A nanobody on the helical face of an archaeal DUF2203 protein

The surface covered by this nanobody is a mostly helical face of a DUF2203 family protein from Archaea, where nonpolar side chains lie among charged ones, many of them acidic. All structures and effects described here come from computation, and none has been measured.

Target sequence: MSDTSEVPIYSGRPMSITDLLNHETAISEIPSGAKIVTIEEARMGLKEASRCLVELQAISDISGDLTEELDIILESYDSKHDHVTEIADYLASMIQSWHSVVKRLESTGARMACLELGRLEWYGVVDEKVVQYSWCIGEEDIEWYHELNSSFLSRKPLIEA

Starting nanobody sequence: EVQLVESGGGLVQPGGSLRLSCAASGRTDDIYFMAWFRQAPGQEREFVAGILATGSLTLYADSVRGRFTNSRDNSKNTLYLQMNSLRAEDTAVYYCAAAAPGGTRPRNPRLSPQYWGQGTLVTVSS

This is the structural model for those sequences.
């Protein structure tokens, strides 16, 4: 797999060089360095991936809360330098936490498809085609997929189930 | 169903130290944020300290920064608040709180966590 040395072979099943050549167009339609996983691998990582997603939502909500507080203080005629600095330090540390949680999410193979609606996706293979497995907060397990050129609303059920 | 039980409150002199504990039980796998709040008589309940489940981010109210340390032992599902250099104004009932995705996602987990303990009284008095 010499031409894929920059594309990480992930915890999923490795593709042969013949497989890659036969599916070059489909592989080229996904981002460089993207991970392809089996449905079993996606399901095994779902608990950690969903926890990461909720942590990212929490970071987003807390940063919004702090930003509102900062706006109020900066509009104040009597604003305090130390309090502004403390909020800024919190926001800076939240950037570090965000990066850390995103790295954990990516280690499961998951991509954050929508933070607000709580949607996760994984690149996988169904019927020898590269697809995206799809999961949303509230769903018990990963039971849906859609083709690369379609969206969440066009999800199809996984046949195995 | 997350249950939170605080302990460690008591009477302490100004300048003293106290460590609060909060044991979490039930469906704790979903908890992403745990926090301490406090409420003094006649006051609104206020945020004291919060921590992400991973421990990667800790937040403190301005009034306690540098004196209080929040930490979590994930193996025991226990949240700790080490309170040093206590002052009379720290006198309050301290509540443990937790946020989890059950039902509707909390918009401001620092303001509206879903699960609360019963509280433990801390009195700082000479």
């Amino acid at each position: 797999m010499s031409d894929t040395s920059e594309v990480p072979i992930y915890s999923g099943r490795p593709m042969s060089i013949t497989d890659l050549l036969n599916h070059e167009t489909a592989i080229s339609e996904i981002p460089s360095g993207a991970k392809i996983v089996t449905i079993e691998e996606a399901r095994m990582g779902l608990k950690e991936a969903s926890r990461c997603l909720v942590e990212l939502q929490a970071i987003s909500d807390i940063s919004g809360d702090l930003t509102e507080e900062l706006d109020i203080i900066l509009e104040s005629y009597d604003s305090k330098h130390d309090h502004v600095t403390e909020i800024a330090d919190y926001l800076a540390s939240m950037i570090q936490s965000w990066h850390s949680v995103v790295k954990r999410l990516e280690s499961t193979g998951a991509r954050m498809a929508c933070l607000e609606l709580g949607r996760l996706e994984w690149y996988g293979v169904v019927d020898e085609k590269v697809v995206q497995y799809s999961w949303c907060i509230g769903e018990e397990d990963i039971e849906w997929y859609h083709e690369l050129n379609s969206s969440f609303l066009s999800r199809k059920p996984l046949i195995e189930a | 169903e997350v249950q939170l039980v605080e302990s460690g409150g008591g009477l302490v002199q100004p300048g003293g130290s106290l460590r609060l504990s909060c044991a979490a039980s039930g469906r704790t796998d979903d908890i992403y944020f745990m926090a301490w709040f406090r409420q003094a008589p006649g006051q609104e309940r206020e945020f004291v300290a919060g921590i992400l489940a991973t421990g990667s981010l800790t937040l403190y109210a301005d009034s306690v920064r540098g004196r209080f340390t929040n930490s979590r032992d994930n193996s025991k599902n226990t949240l700790y608040l080490q309170m040093n250099s206590l002052r009379a104004e720290d006198t309050a009932v301290y509540y443990c709180a937790a946020a989890a995705p059950g039902g509707t996602r909390p918009r401001n987990p620092r303001l509206s966590p879903q699960y609360w303990g019963q509280g433990t009284l801390v009195t700082v008095s000479s």

Residues are numbered sequentially along each chain, without an antibody numbering scheme. At the start, the binder's first recognition loop, CDR1, rests on target Val54, Ala58 and Ile62, while CDR2 covers target Ile59, Ile62, Tyr90 and Met94. Arginines in CDR3 pair with target Asp61, Asp65, Glu69 and Glu116. Each mutant is compared with its parent, the best design so far.

When p.Thr54Val/p.Arg107Pro is introduced into the starting design, predicted binding improves. In CDR2, Thr54 only grazes target Glu55 and Arg104, whereas valine packs against both, hydrogen-bonds to them through its backbone, and reaches target Arg51 and Val101. In CDR3, Pro107 gives up a salt bridge to target Glu116. Exchanging a hydroxyl for a methyl plausibly seats CDR2 better, although neither substitution is tested alone. Both are carried forward.

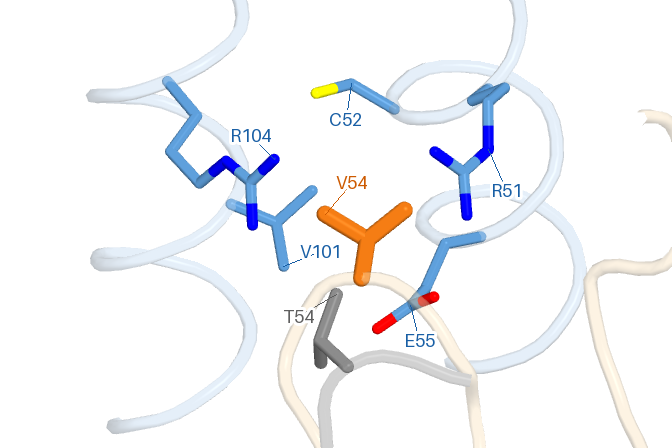
The p.Thr54Val site, with the old side chain in gray, the new in orange, and target Arg51, Cys52, Glu55, Val101 and Arg104 in blue. Each close-up shows one of several predicted models, with close polar atoms joined by dashes; only those that persist from model to model count as bonds in the text.

Where p.Leu52Val/p.Gly55Gln/p.Gly102Pro is made, predicted affinity falls steeply, and the mutant cannot be placed reliably. In the parent's CDR2, Leu52 lies against target Glu55 and Ile59, and the Gly55 backbone bonds to that glutamate; Gly102 in CDR3 skims target Ile137. Replacing flexible glycines or branching position 52 near the backbone may distort the loops. The parent stays.

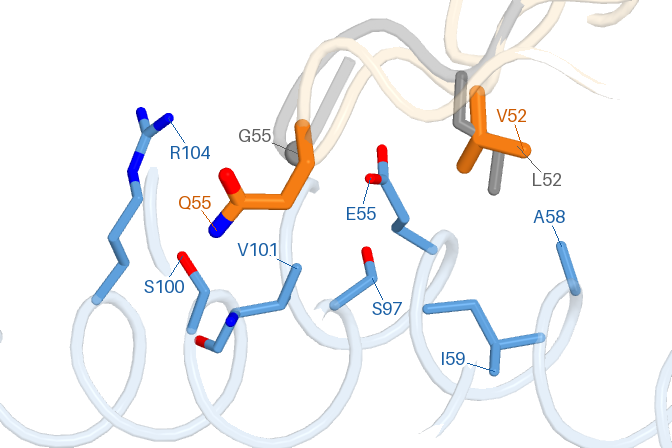
The p.Leu52Val/p.Gly55Gln sites, overlaid on the parent's pose near target Glu55, Ile59, Ser97 and Val101.

For p.Asp29Thr/p.Thr104Met/p.Pro109Tyr, the prediction is a large decline from the parent, with no dependable binding geometry. The substitutions remove Asp29 of CDR1, which forms a salt bridge with target Lys47, and Pro109 of CDR3, which sits on target Ala58. Binder Thr104 merely brushes target Ile137. Lost charge pairing or added bulk could be responsible, and the mutant is dropped.

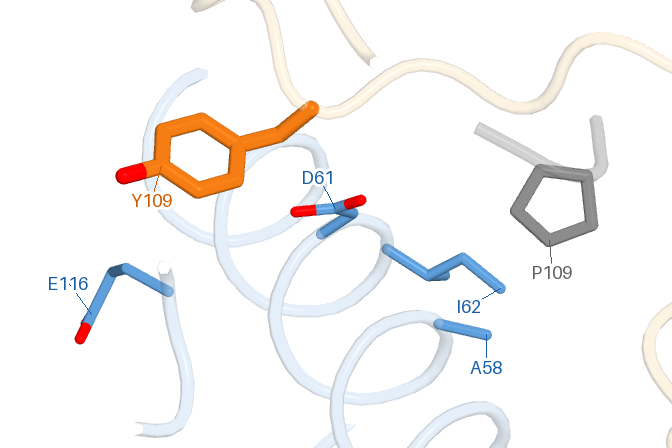
The p.Pro109Tyr site, overlaid on the parent's pose beside target Ala58, Asp61, Ile62 and Glu116.

Introduced into the parent, p.Gly103Lys produces a large gain in modelled binding. This CDR3 position makes only glancing contact with target Ile137 and Gly138 before and after, so the contacts do not explain the gain. The lysine is kept.

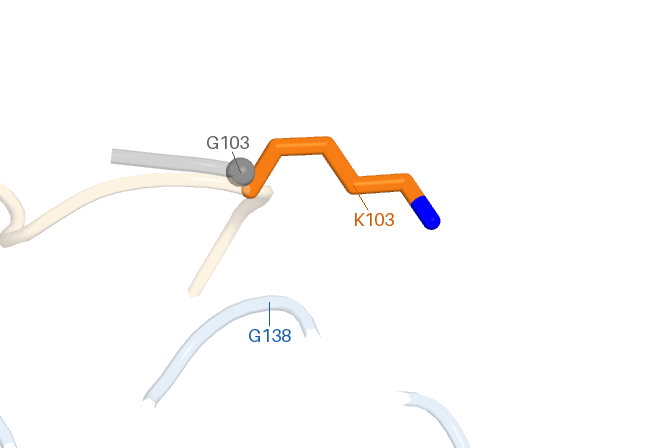
The p.Gly103Lys site near target Gly138.

In comparison to the parent, the binder carrying p.Ile31Val/p.Tyr32Arg shows a large loss of predicted affinity. In CDR1, position 31 loses its backbone hydrogen bond to target Arg51. Binder Tyr32 spreads over target Val54, Glu55 and Ala58, but arginine retains only Ala58. The binder shifts, gaining a salt bridge to target Glu69 while losing that between its Asp30 and target Lys47. A flexible cation is probably a poor substitute for the ring on this patch. Neither substitution is kept.

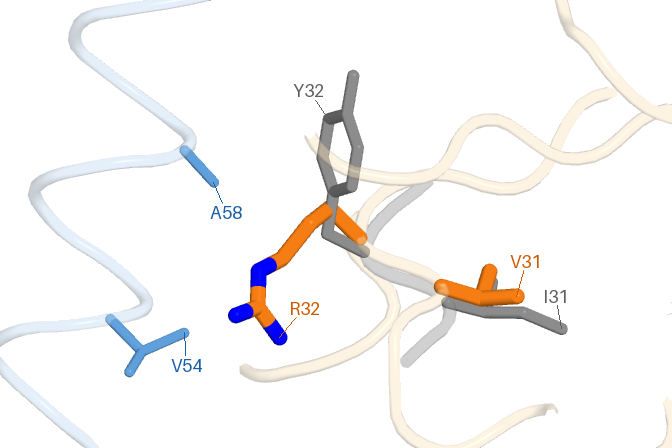
The p.Ile31Val/p.Tyr32Arg sites near target Val54 and Ala58, with the parent overlaid on the mutant's pose.

With p.Pro109Val, computed affinity is compromised. The CDR3 proline rests on target Ala58, whereas valine scarcely reaches Ala58 or Ile62, and framework Arg65 stops packing against target Tyr90. The proline ring may supply both a close fit and a useful backbone restraint, and it remains.

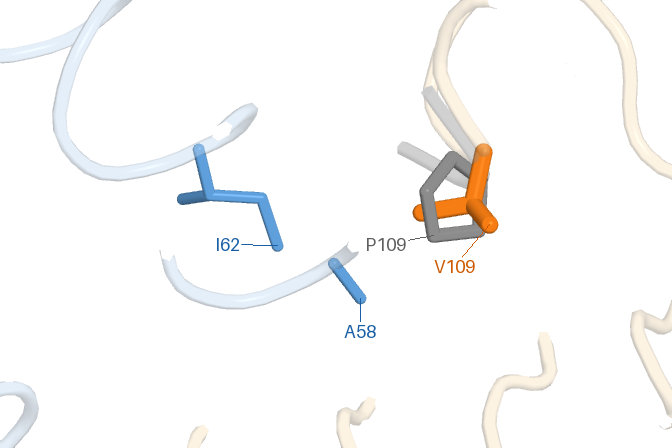
The p.Pro109Val site beside target Ala58 and Ile62.

When p.Gly55Ser is introduced, predicted binding improves. Serine preserves the CDR2 backbone bond to target Glu55, adds a side-chain hydrogen bond to it, and packs against target Ser97. A small hydroxyl donor suits the carboxylate, apparently outweighing the lost bond between binder Ile31 and target Arg51. This mutant becomes the parent.

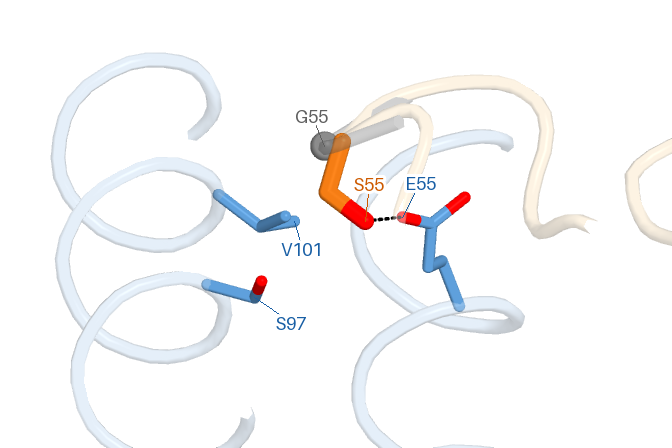
The p.Gly55Ser site with target Glu55, Ser97 and Val101.

Where p.Ala53Leu/p.Val54Ile/p.Lys103Arg is made, expected affinity is essentially preserved. Binder positions 53 and 54 still bond to target Glu55 through the backbone, which may explain their tolerance of larger side chains. Isoleucine covers the same target residues as valine except Cys52, and arginine in CDR3 stays as peripheral as lysine. The parent is retained.

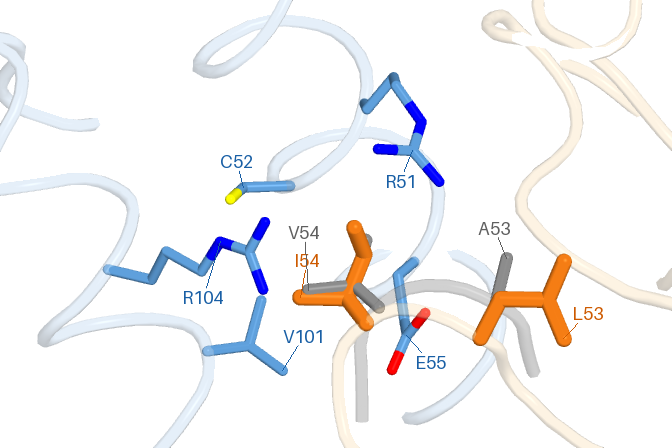
The p.Ala53Leu/p.Val54Ile sites with target Arg51, Cys52, Glu55, Val101 and Arg104.

For p.Pro109Tyr/p.Leu111Met, the prediction is a decline from the parent. Tyrosine lies against target Ile62 instead of Ala58, and methionine loses leucine's faint contact with target Asp65. Elsewhere in CDR3, Arg105 loses packing and a hydrogen bond with target Glu116, suggesting that the disturbance travels along the loop. The pair is set aside.

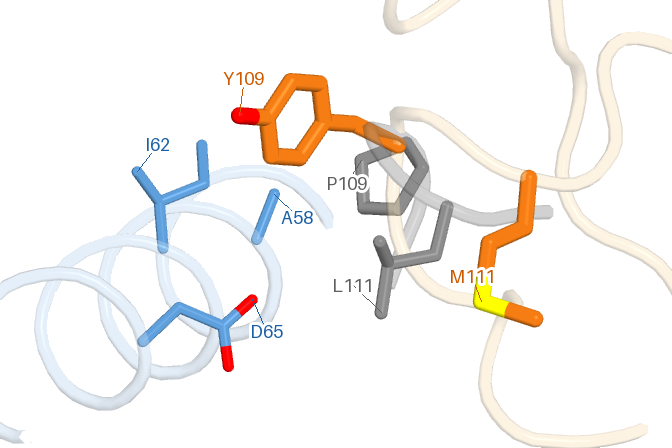
The p.Pro109Tyr/p.Leu111Met sites with target Ala58, Ile62 and Asp65.

Introduced into the parent, p.Ser112Asn produces no appreciable change in modelled binding. Neither polar residue makes lasting contact with the target from this CDR3 position, and serine stays.

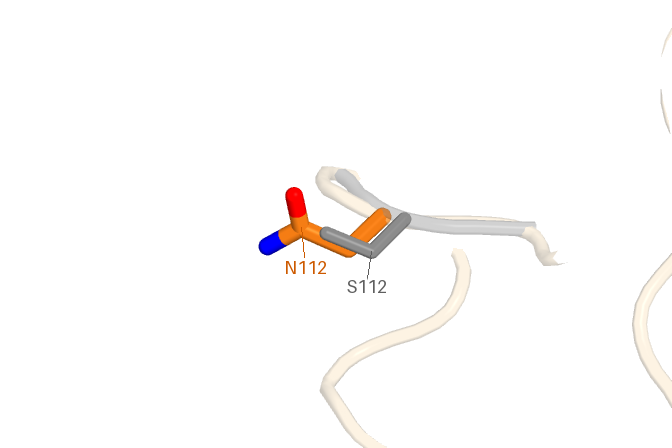
The p.Ser112Asn site, with no target residue near enough to draw.

In comparison to the parent, the binder carrying p.Leu52Ile shows a large loss of predicted affinity. The CDR2 side chain leaves target Glu55 and Ile59 for Ile62, and binder Ala53 and Val54 lose their backbone bonds to Glu55. Because the two residues are isomers, shape is the likely cause: branching next to the backbone may push the loop out of register. Leucine is retained.

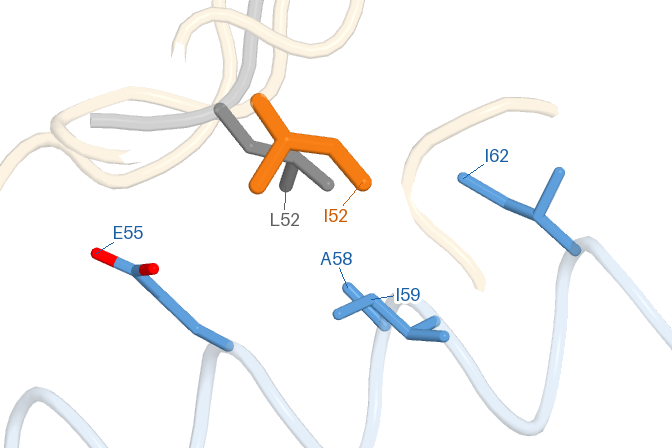
The p.Leu52Ile site with target Glu55, Ala58, Ile59 and Ile62.

With p.Leu52Gly/p.Ala53Leu/p.Val54Ile, computed affinity is about unaltered. Glycine gives up leucine's packing, yet the neighboring CDR2 backbone still bonds to target Glu55, and binder Asp29 and Ile31 gain backbone bonds to target Arg51. Bulk at binder position 52 thus seems dispensable in this setting. The parent stays.

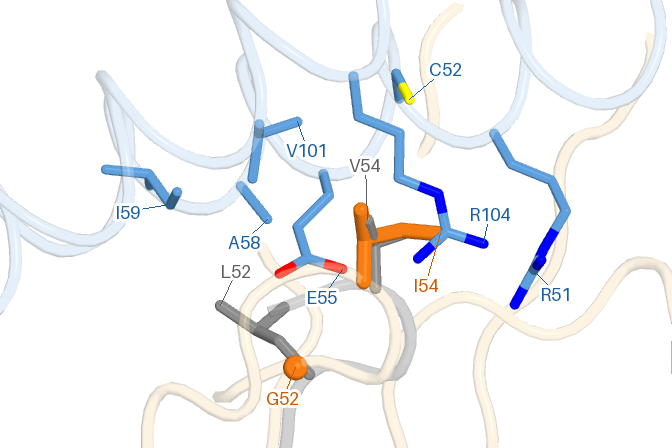
The p.Leu52Gly/p.Val54Ile sites near target Arg51, Glu55, Ile59, Val101 and Arg104.

When p.Arg105Gln/p.Asn108Phe is introduced, predicted binding declines sharply. In CDR3, Arg105 forms salt bridges with target Asp61 and Glu116, while Asn108 hydrogen-bonds to target Asp65. Glutamine finds no stable partner, phenylalanine only skims target Gln57 and Glu116, and the binder shifts. This acidic patch probably needs the charge and hydrogen-bond donors that are removed together here. The mutant is discarded.

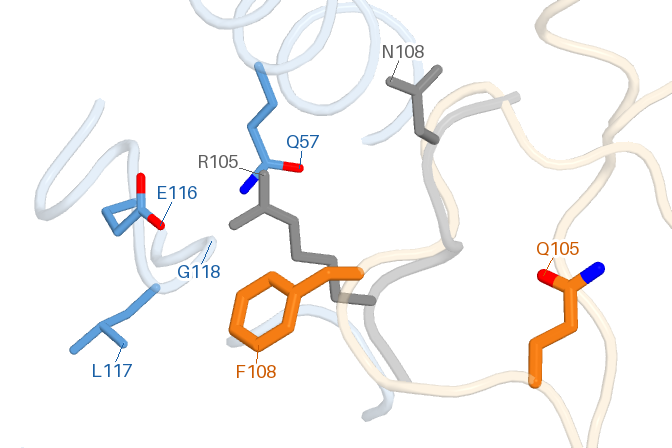
The p.Arg105Gln/p.Asn108Phe sites near target Gln57, Glu116, Leu117 and Gly118, with the parent overlaid on the mutant's pose.

Where p.Leu52Ala/p.Pro101Val/p.Leu111Thr is made, expected affinity climbs. Alanine in CDR2 releases target Ile59 but stays against Glu55. In CDR3, Pro101 hardly meets target Val54, whereas valine packs against target Ser50 and Arg51; Thr111 gives up only a marginal contact. Binder Asp29 and Ile31 also gain backbone bonds to target Arg51. A smaller residue 52 and the new valine packing may together let the loops settle. All three substitutions are carried forward.

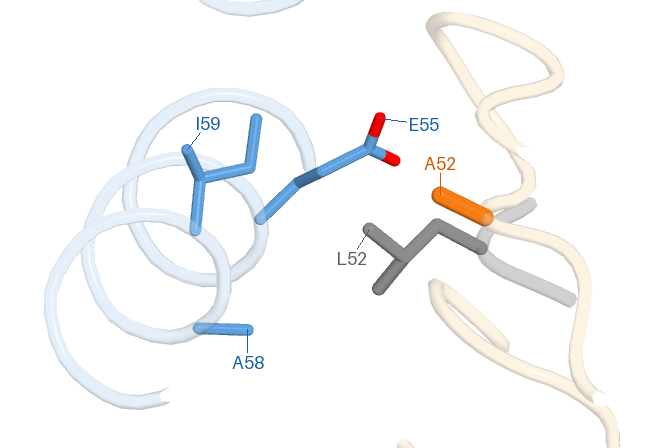
The p.Leu52Ala site with target Glu55, Ala58 and Ile59.

For p.Asp30Met/p.Tyr32Trp/p.Phe33Val, the prediction is a steep decline, and no trustworthy pose emerges. In the parent's CDR1, Asp30 pairs with target Lys47, Tyr32 covers target Val54, Glu55 and Ala58, and Phe33 grazes target Ile62. Methionine cannot form the salt bridge, and tryptophan may be too large for its site, but these effects cannot be separated. The parent stands.

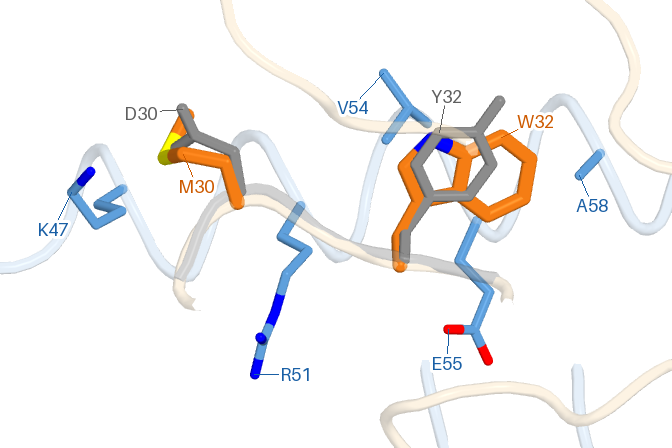
The p.Asp30Met/p.Tyr32Trp sites, overlaid on the parent's pose near target Lys47, Arg51, Val54, Glu55 and Ala58.

Introduced into the parent, p.Ala53Ser/p.Leu57Met/p.Gly102Asp produces a large loss in modelled binding. In CDR2, position 53 loses its backbone bond to target Glu55, and Met57 trades target Ser93 for Ile59. Asp102 in CDR3 remains peripheral, but binder Arg105 loses its salt bridge and hydrogen bond to target Glu116, possibly because the new negative charge disturbs the loop. None is adopted.

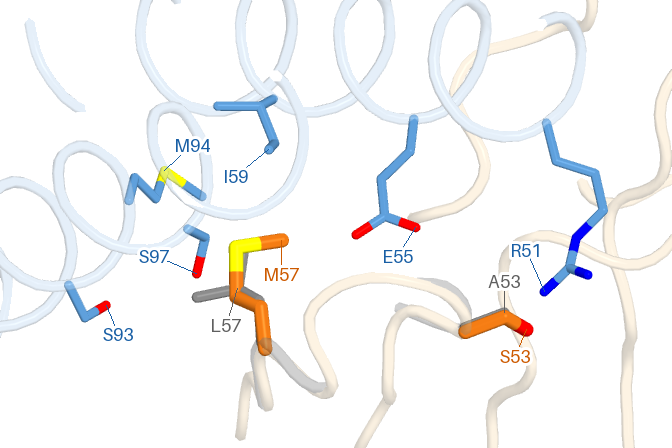
The p.Ala53Ser/p.Leu57Met sites with target Arg51, Glu55, Ile59, Ser93, Met94 and Ser97.

The best design overall carries p.Leu52Ala/p.Thr54Val/p.Gly55Ser/p.Pro101Val/p.Gly103Lys/p.Arg107Pro/p.Leu111Thr. Its interface is modelled with confidence, and its predicted binding is far better than that of the starting nanobody.

Final sequence: EVQLVESGGGLVQPGGSLRLSCAASGRTDDIYFMAWFRQAPGQEREFVAGIAAVSSLTLYADSVRGRFTNSRDNSKNTLYLQMNSLRAEDTAVYYCAAAAVGKTRPPNPRTSPQYWGQGTLVTVSS

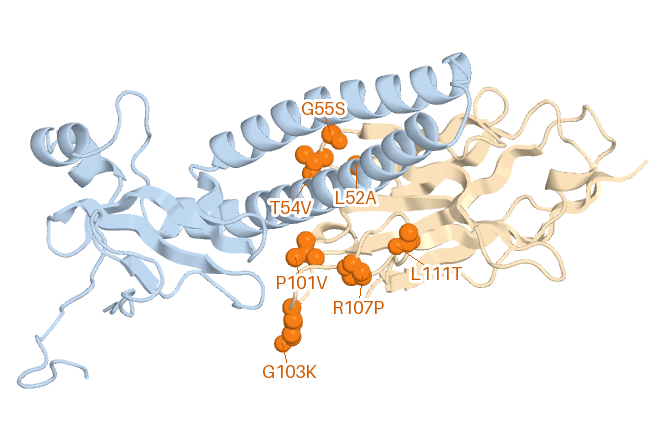
The final complex, with the target in pale blue, the binder in pale orange, and side chains that differ from the start as orange spheres.

The predictions favor a CDR2 that presents its backbone to target Glu55, with a compact alanine at binder position 52, valine or isoleucine at 54, and serine at 55. In CDR1 they favor Tyr32 over target Val54 and Ala58, with aspartates at 29 and 30 beside target Lys47. In CDR3 they favor Arg105 and Asn108 facing the acidic patch, proline at 109, and possibly valine at 101. Lysine at binder position 103 is strongly preferred to glycine, though no contact accounts for it. Binder Leu57, Leu59, Tyr60 and Arg65 complete the interface around target Tyr90 and Met94, but are not tested individually.

The predictions disfavor branching next to the backbone at binder position 52 and replacement of Pro109 by valine or tyrosine. On the less direct evidence of combined substitutions, they also disfavor replacing binder Tyr32, removing the charges that pair with the target, and adding an acid at binder position 102.